# Reading the interface between a minibinder and a DUF4351 protein

The target was a DUF4351 domain-containing protein from Cyanobacteriota, possibly a single domain of it.

Target sequence: MASIMHWMEEGREKGKHEQAVAMILHQLPWKIGAVKPYLQEEIEALSLSALEDLSIALLKFSDSNDLELWLERTARKIPLSVS

Starting 68-residue minibinder: SLSPELRAKIAKVKAAVIAFVKAHKNDPDFKTKKNAALEKIRAKNGGEDGDRLRFDGRRFFRQAERQA

The site on the target comprised two helical stretches, Pro37 to Glu42 and Glu68 to Arg76, and a loop running from Ile78 to Ser83. It mixed nonpolar side chains with several glutamates, and the binder faced it mainly through helix 3.

All structures and binding effects here were computed, and none was tested experimentally. Each variant was made from, and compared with, the best design so far, called the reference.

## 1. Asp51Tyr and Arg59Asn

Judged against the starting design, the Asp51Tyr and Arg59Asn variant had a looser predicted hold. Binder Asp51 had formed a salt bridge with target Lys36, and binder Arg59 another with target Glu42. With both charges gone, the binder could not be placed reliably, though neither mutation could be blamed individually.

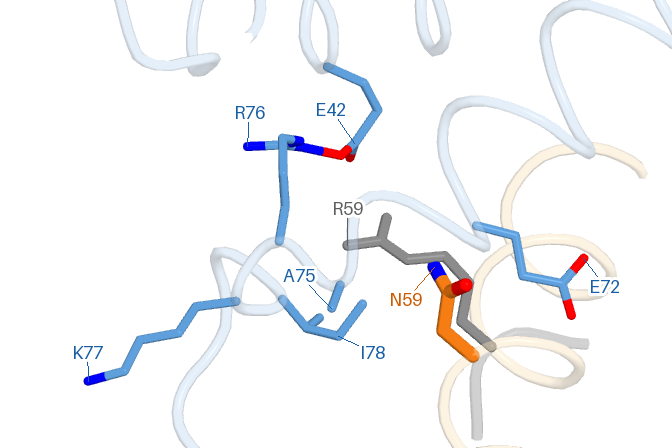
Arg59Asn, with the old side chain gray, the new one orange, and target residues including Glu42, Glu72 and Ile78 blue. These views use one predicted model apiece and draw its polar contacts as dashes; the discussion ignores those that don't recur across predictions.

## 2. Arg62Ala

Taking on Arg62Ala improved the modeled binding. The arginine had paired with target Glu72 but also lay near the like charge of target Arg73, so relief from repulsion may have outweighed the lost salt bridge. Alanine rested against target Arg76, and binder Lys14 gained hydrogen bonds to the target loop. This variant became the reference.

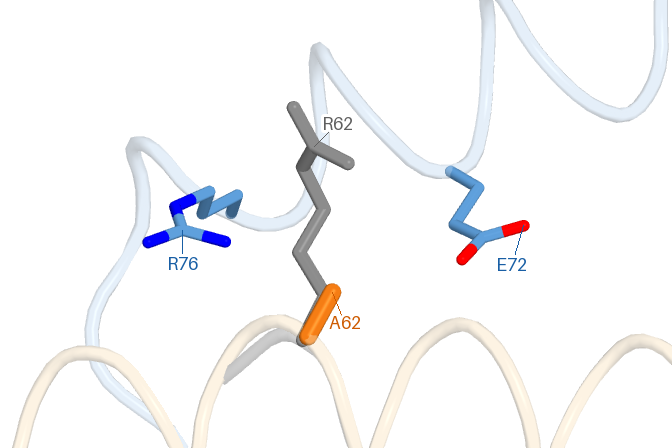
Arg62Ala beside target Glu72 and Arg76, with the old binder laid onto the new pose.

## 3. Gln63Ile

For Gln63Ile, binding was expected to be weaker than the reference's. The glutamine had hydrogen-bonded to the backbone of target Ala75 and Ile78, which an isoleucine side chain cannot do. That loss was a plausible cause, although no dependable model of the complex emerged.

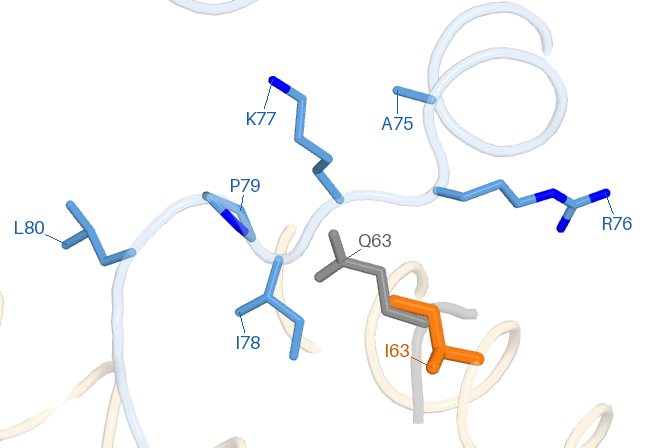
Gln63Ile beside the target stretch from Ala75 to Leu80.

## 4. Arg52His and Gln63Ile

With Arg52His and Gln63Ile together, the interface was predicted to bind far worse. Binder Arg52 had lain against target Tyr38 and formed a salt bridge with target Glu41. The new arrangement was uncertain, but the larger drop than with Gln63Ile alone suggested that histidine added a cost of its own.

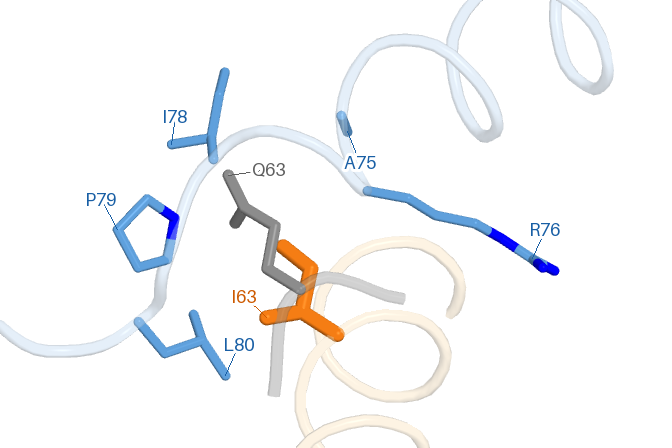
The Gln63Ile mutation of this pair, with target Ala75, Ile78 and Leu80.

## 5. Arg59Leu

Against the reference, Arg59Leu gave a firmer modeled hold. Leucine gave up the salt bridge to target Glu42 but kept the packing on target Glu42, Glu72 and Ala75. Even glutamates offer nonpolar surface along their side chains, and a compact hydrophobic residue may have fitted it better. The mutation was carried forward.

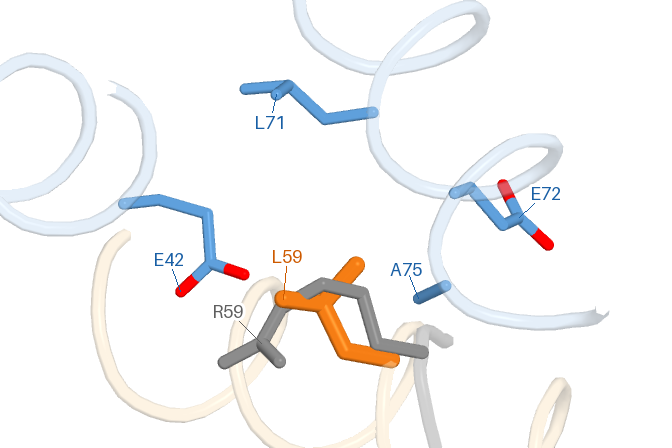
Arg59Leu among target Glu42, Leu71, Glu72 and Ala75.

## 6. Arg66Ala

Introducing Arg66Ala brought a predicted improvement in binding. The arginine had touched target Arg76 and Lys77 and hydrogen-bonded to the backbone of the former, whereas alanine kept only the packing on Arg76. Removing a positive charge beside these basic residues may have repaid the lost contacts. Ala66 joined the reference.

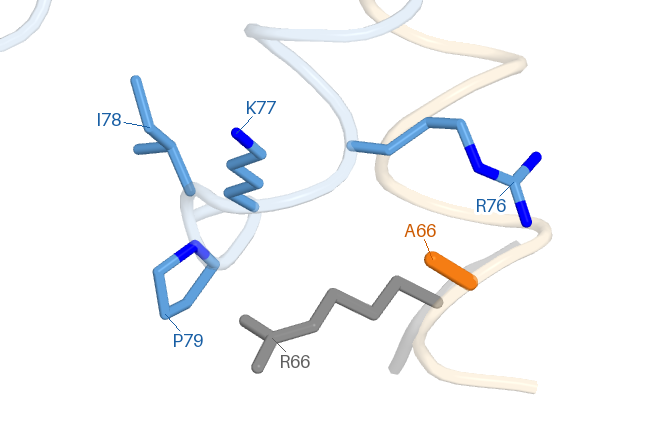
Arg66Ala beside target Arg76, Lys77, Ile78 and Pro79.

## 7. Arg52Leu

For Arg52Leu, expected binding was far weaker than the reference's. Leucine still lay against target Tyr38 but could not replace the salt bridge to target Glu41. Some packing elsewhere also disappeared, yet the simplest reading was that nonpolar contact could not substitute for this charge pair.

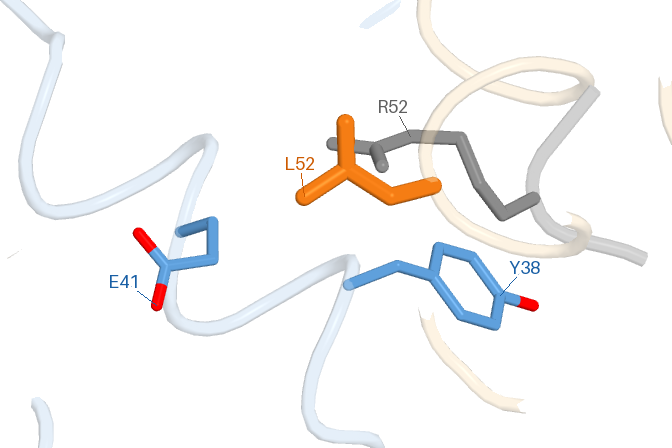
Arg52Leu with target Tyr38 and Glu41.

## 8. Lys14Gln and Leu59Lys

With Lys14Gln and Leu59Lys, the modeled interface bound worse. Binder Lys59 restored a salt bridge to target Glu42 but lost contact with target Glu72. Binder Gln14 kept a hydrogen bond to the backbone of target Ser81, losing the one to Ser83 and its packing on the loop. Binder Gln67 also let go of that loop. Either mutation could have been responsible.

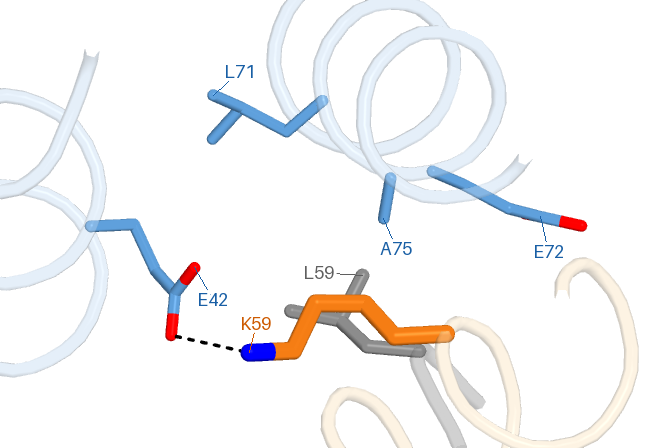
Leu59Lys among target Glu42, Leu71, Glu72 and Ala75.

## 9. Phe55Asn

Compared with the reference, Phe55Asn had a far looser predicted hold. The phenylalanine ring had nestled among target Tyr38, Leu39, Glu68 and Leu71, spanning both helical stretches. A small, polar asparagine probably left this largely hydrophobic patch uncovered, though no trustworthy pose was available to show it.

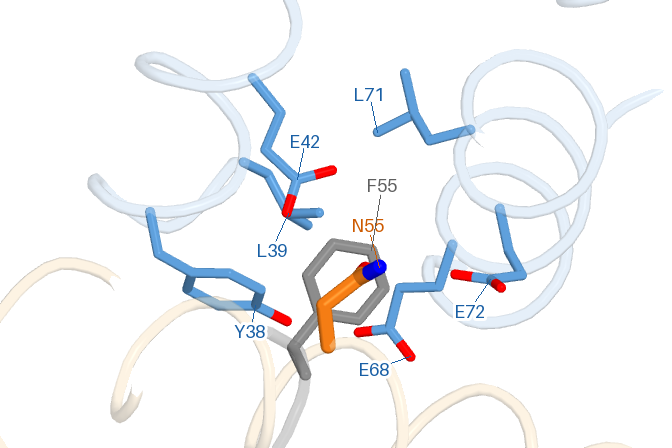
Phe55Asn among target residues including Tyr38, Leu39, Glu68 and Leu71.

## 10. Glu48Gln

Adopting Glu48Gln left computed binding essentially unchanged. The glutamate had leaned on target Pro37 and Tyr38, which glutamine only grazed. Neither that packing nor the negative charge seemed to matter much, and the reference kept Glu48.

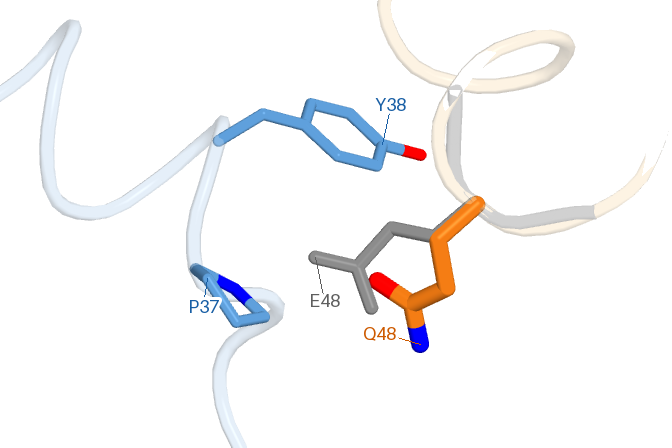
Glu48Gln beside target Pro37 and Tyr38.

## 11. Gln63Ile with Leu59 and Ala66 in place

For Gln63Ile on the updated reference, binding was expected to be far weaker. Isoleucine packed against target Ala75 and Ile78, but the hydrogen bond to the Ile78 backbone was gone, as was binder Gln67's bond to target Leu80. As in variant 3, the target's backbone appeared to need a polar partner here.

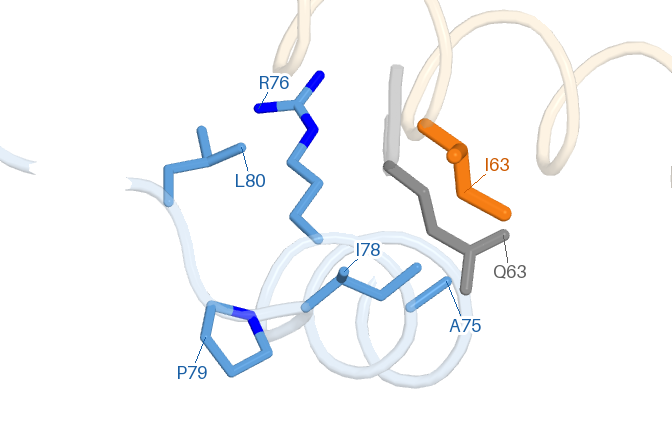
Gln63Ile with target Ala75, Arg76, Ile78, Pro79 and Leu80.

## 12. Ala62Thr

With Ala62Thr, the interface was predicted to bind far worse. Alanine had only brushed target Glu72 and Arg76, and threonine brushed Glu72 alone, which explained little. However, binder Leu59 lost packing and binder Gln63 lost its hydrogen bond to target Ile78. Threonine, which is branched near the backbone and less suited to helices, may have disturbed how helix 3 sat.

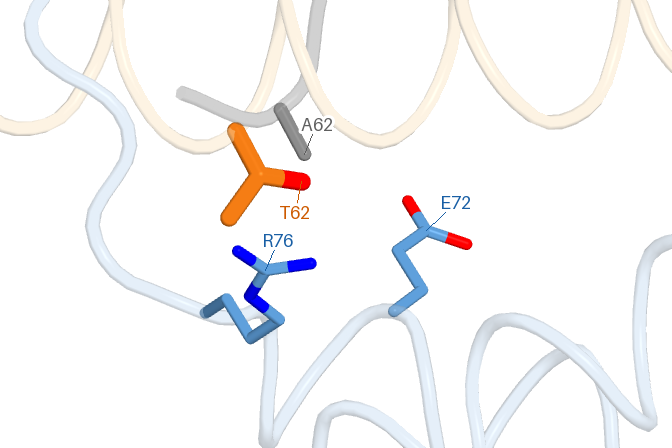
Ala62Thr beside target Glu72 and Arg76.

## 13. Arg52Glu

Judged against the reference, Arg52Glu had a far looser modeled hold. The mutation replaced the positive partner of target Glu41 with a negative one, presumably turning attraction into repulsion. The binder's position on the target was left unresolved.

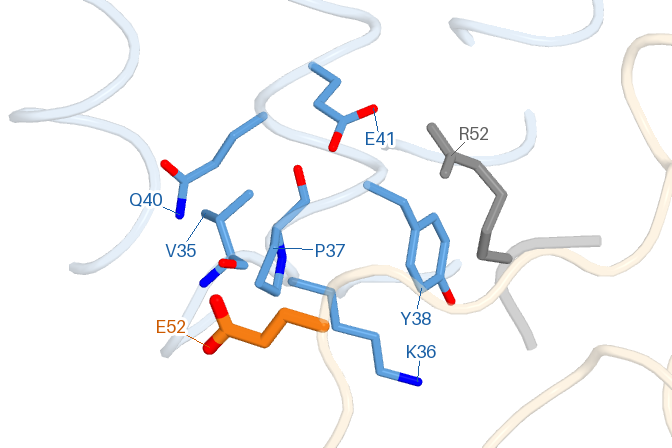
Arg52Glu laid onto the earlier design's pose, near target residues including Lys36, Tyr38 and Glu41.

## 14. His24Asn

Taking on His24Asn made no appreciable difference to predicted binding. Neither side chain at this helix 1 position made lasting contact with the target, which fitted the neutral result. The reference kept His24.

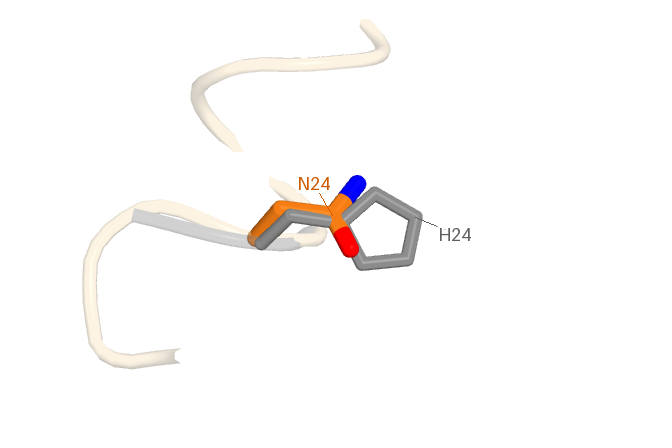
His24Asn, with no target residue close enough to be drawn.

## 15. Gln67Arg

For Gln67Arg, expected binding was weaker than the reference's. Arginine preserved the hydrogen bond to the backbone of target Leu80 but lost glutamine's packing against target Pro79 and Leu80. A close fit to the loop therefore seemed to count alongside the bond itself.

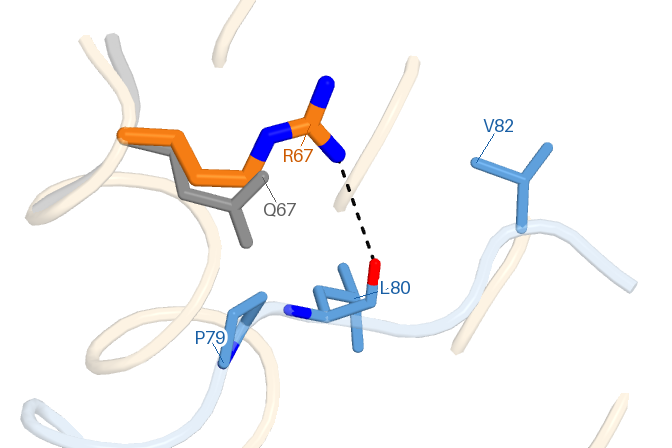
Gln67Arg beside target Pro79, Leu80 and Val82.

## 16. Asp56Lys and Arg58Tyr

With Asp56Lys and Arg58Tyr, the modeled interface bound better. Binder Asp56 had sat near the like charge of target Glu42, and lysine formed a salt bridge there instead. Binder Tyr58 gave up arginine's salt bridges to target Glu68 and Glu72 and lay against Glu72, while binder Arg54 took over the pairing with Glu68. The charge reversal offered a natural explanation, but neither mutation was tried alone. Both were carried forward.

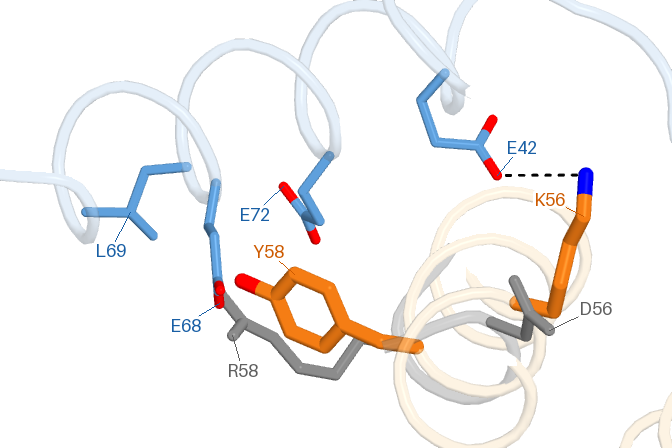
Asp56Lys and Arg58Tyr with target Glu42, Glu68, Leu69 and Glu72.

## 17. Arg52His

Against the new reference, Arg52His had a far looser predicted hold. The arginine no longer packed against target Tyr38 but still paired with target Glu41. Histidine, being shorter and mostly uncharged at neutral pH, probably could not sustain that pairing, and the variant yielded no reliable placement.

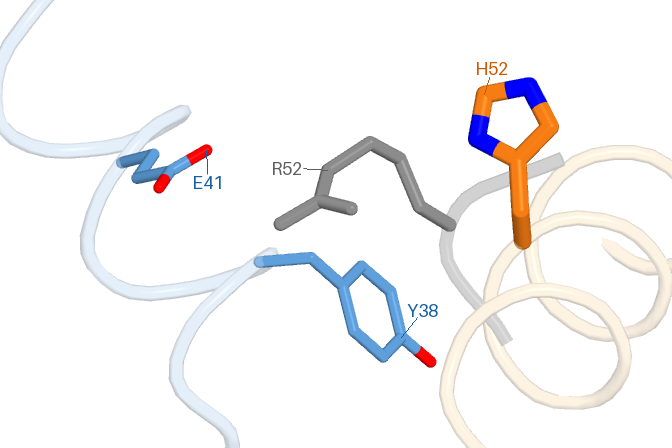
Arg52His with target Tyr38 and Glu41.

## The final design and what the target wanted

The best design was variant 16, which carried Asp56Lys, Arg58Tyr, Arg59Leu, Arg62Ala and Arg66Ala. Its interface was modeled with confidence, and it was predicted to bind far better than the start.

Final sequence: SLSPELRAKIAKVKAAVIAFVKAHKNDPDFKTKKNAALEKIRAKNGGEDGDRLRFKGYLFFAQAEAQA

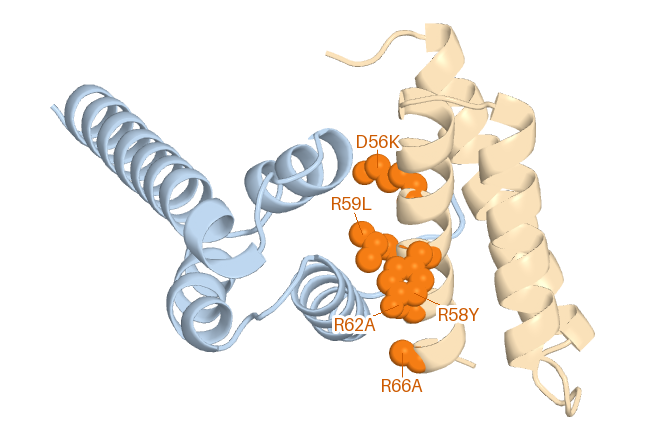
The whole final complex, with the target pale blue, the binder pale orange, and side chains that differ from the start as orange spheres.

The predictions favored a hydrophobic center on binder helix 3, with aromatic Phe55 spanning the target's two helical stretches and Leu59 packed beside it. Around that center, they favored positive charge where it met a suitable glutamate. The clearest case was binder Arg52 opposite target Glu41, where leucine, histidine and glutamate were all very costly. Binder Lys56 opposite target Glu42 fitted the same pattern, though it was assessed only together with Tyr58.

Along the target loop, the models favored side chains that could both pack and hydrogen-bond to the backbone, as binder Gln63 and Gln67 did. Binder Lys14 made similar contacts from helix 1, but its contribution was never isolated. At binder positions 62 and 66, close to the target's basic residues, a small alanine was preferred.

The predictions argued against a small polar residue at binder position 55, isoleucine at 63, threonine at 62, and arginine at 59, 62, 66 or 67. Despite the site's many glutamates, a salt bridge did not guarantee better predicted binding: its worth appeared to depend on the neighboring charges and on how well the side chain fitted.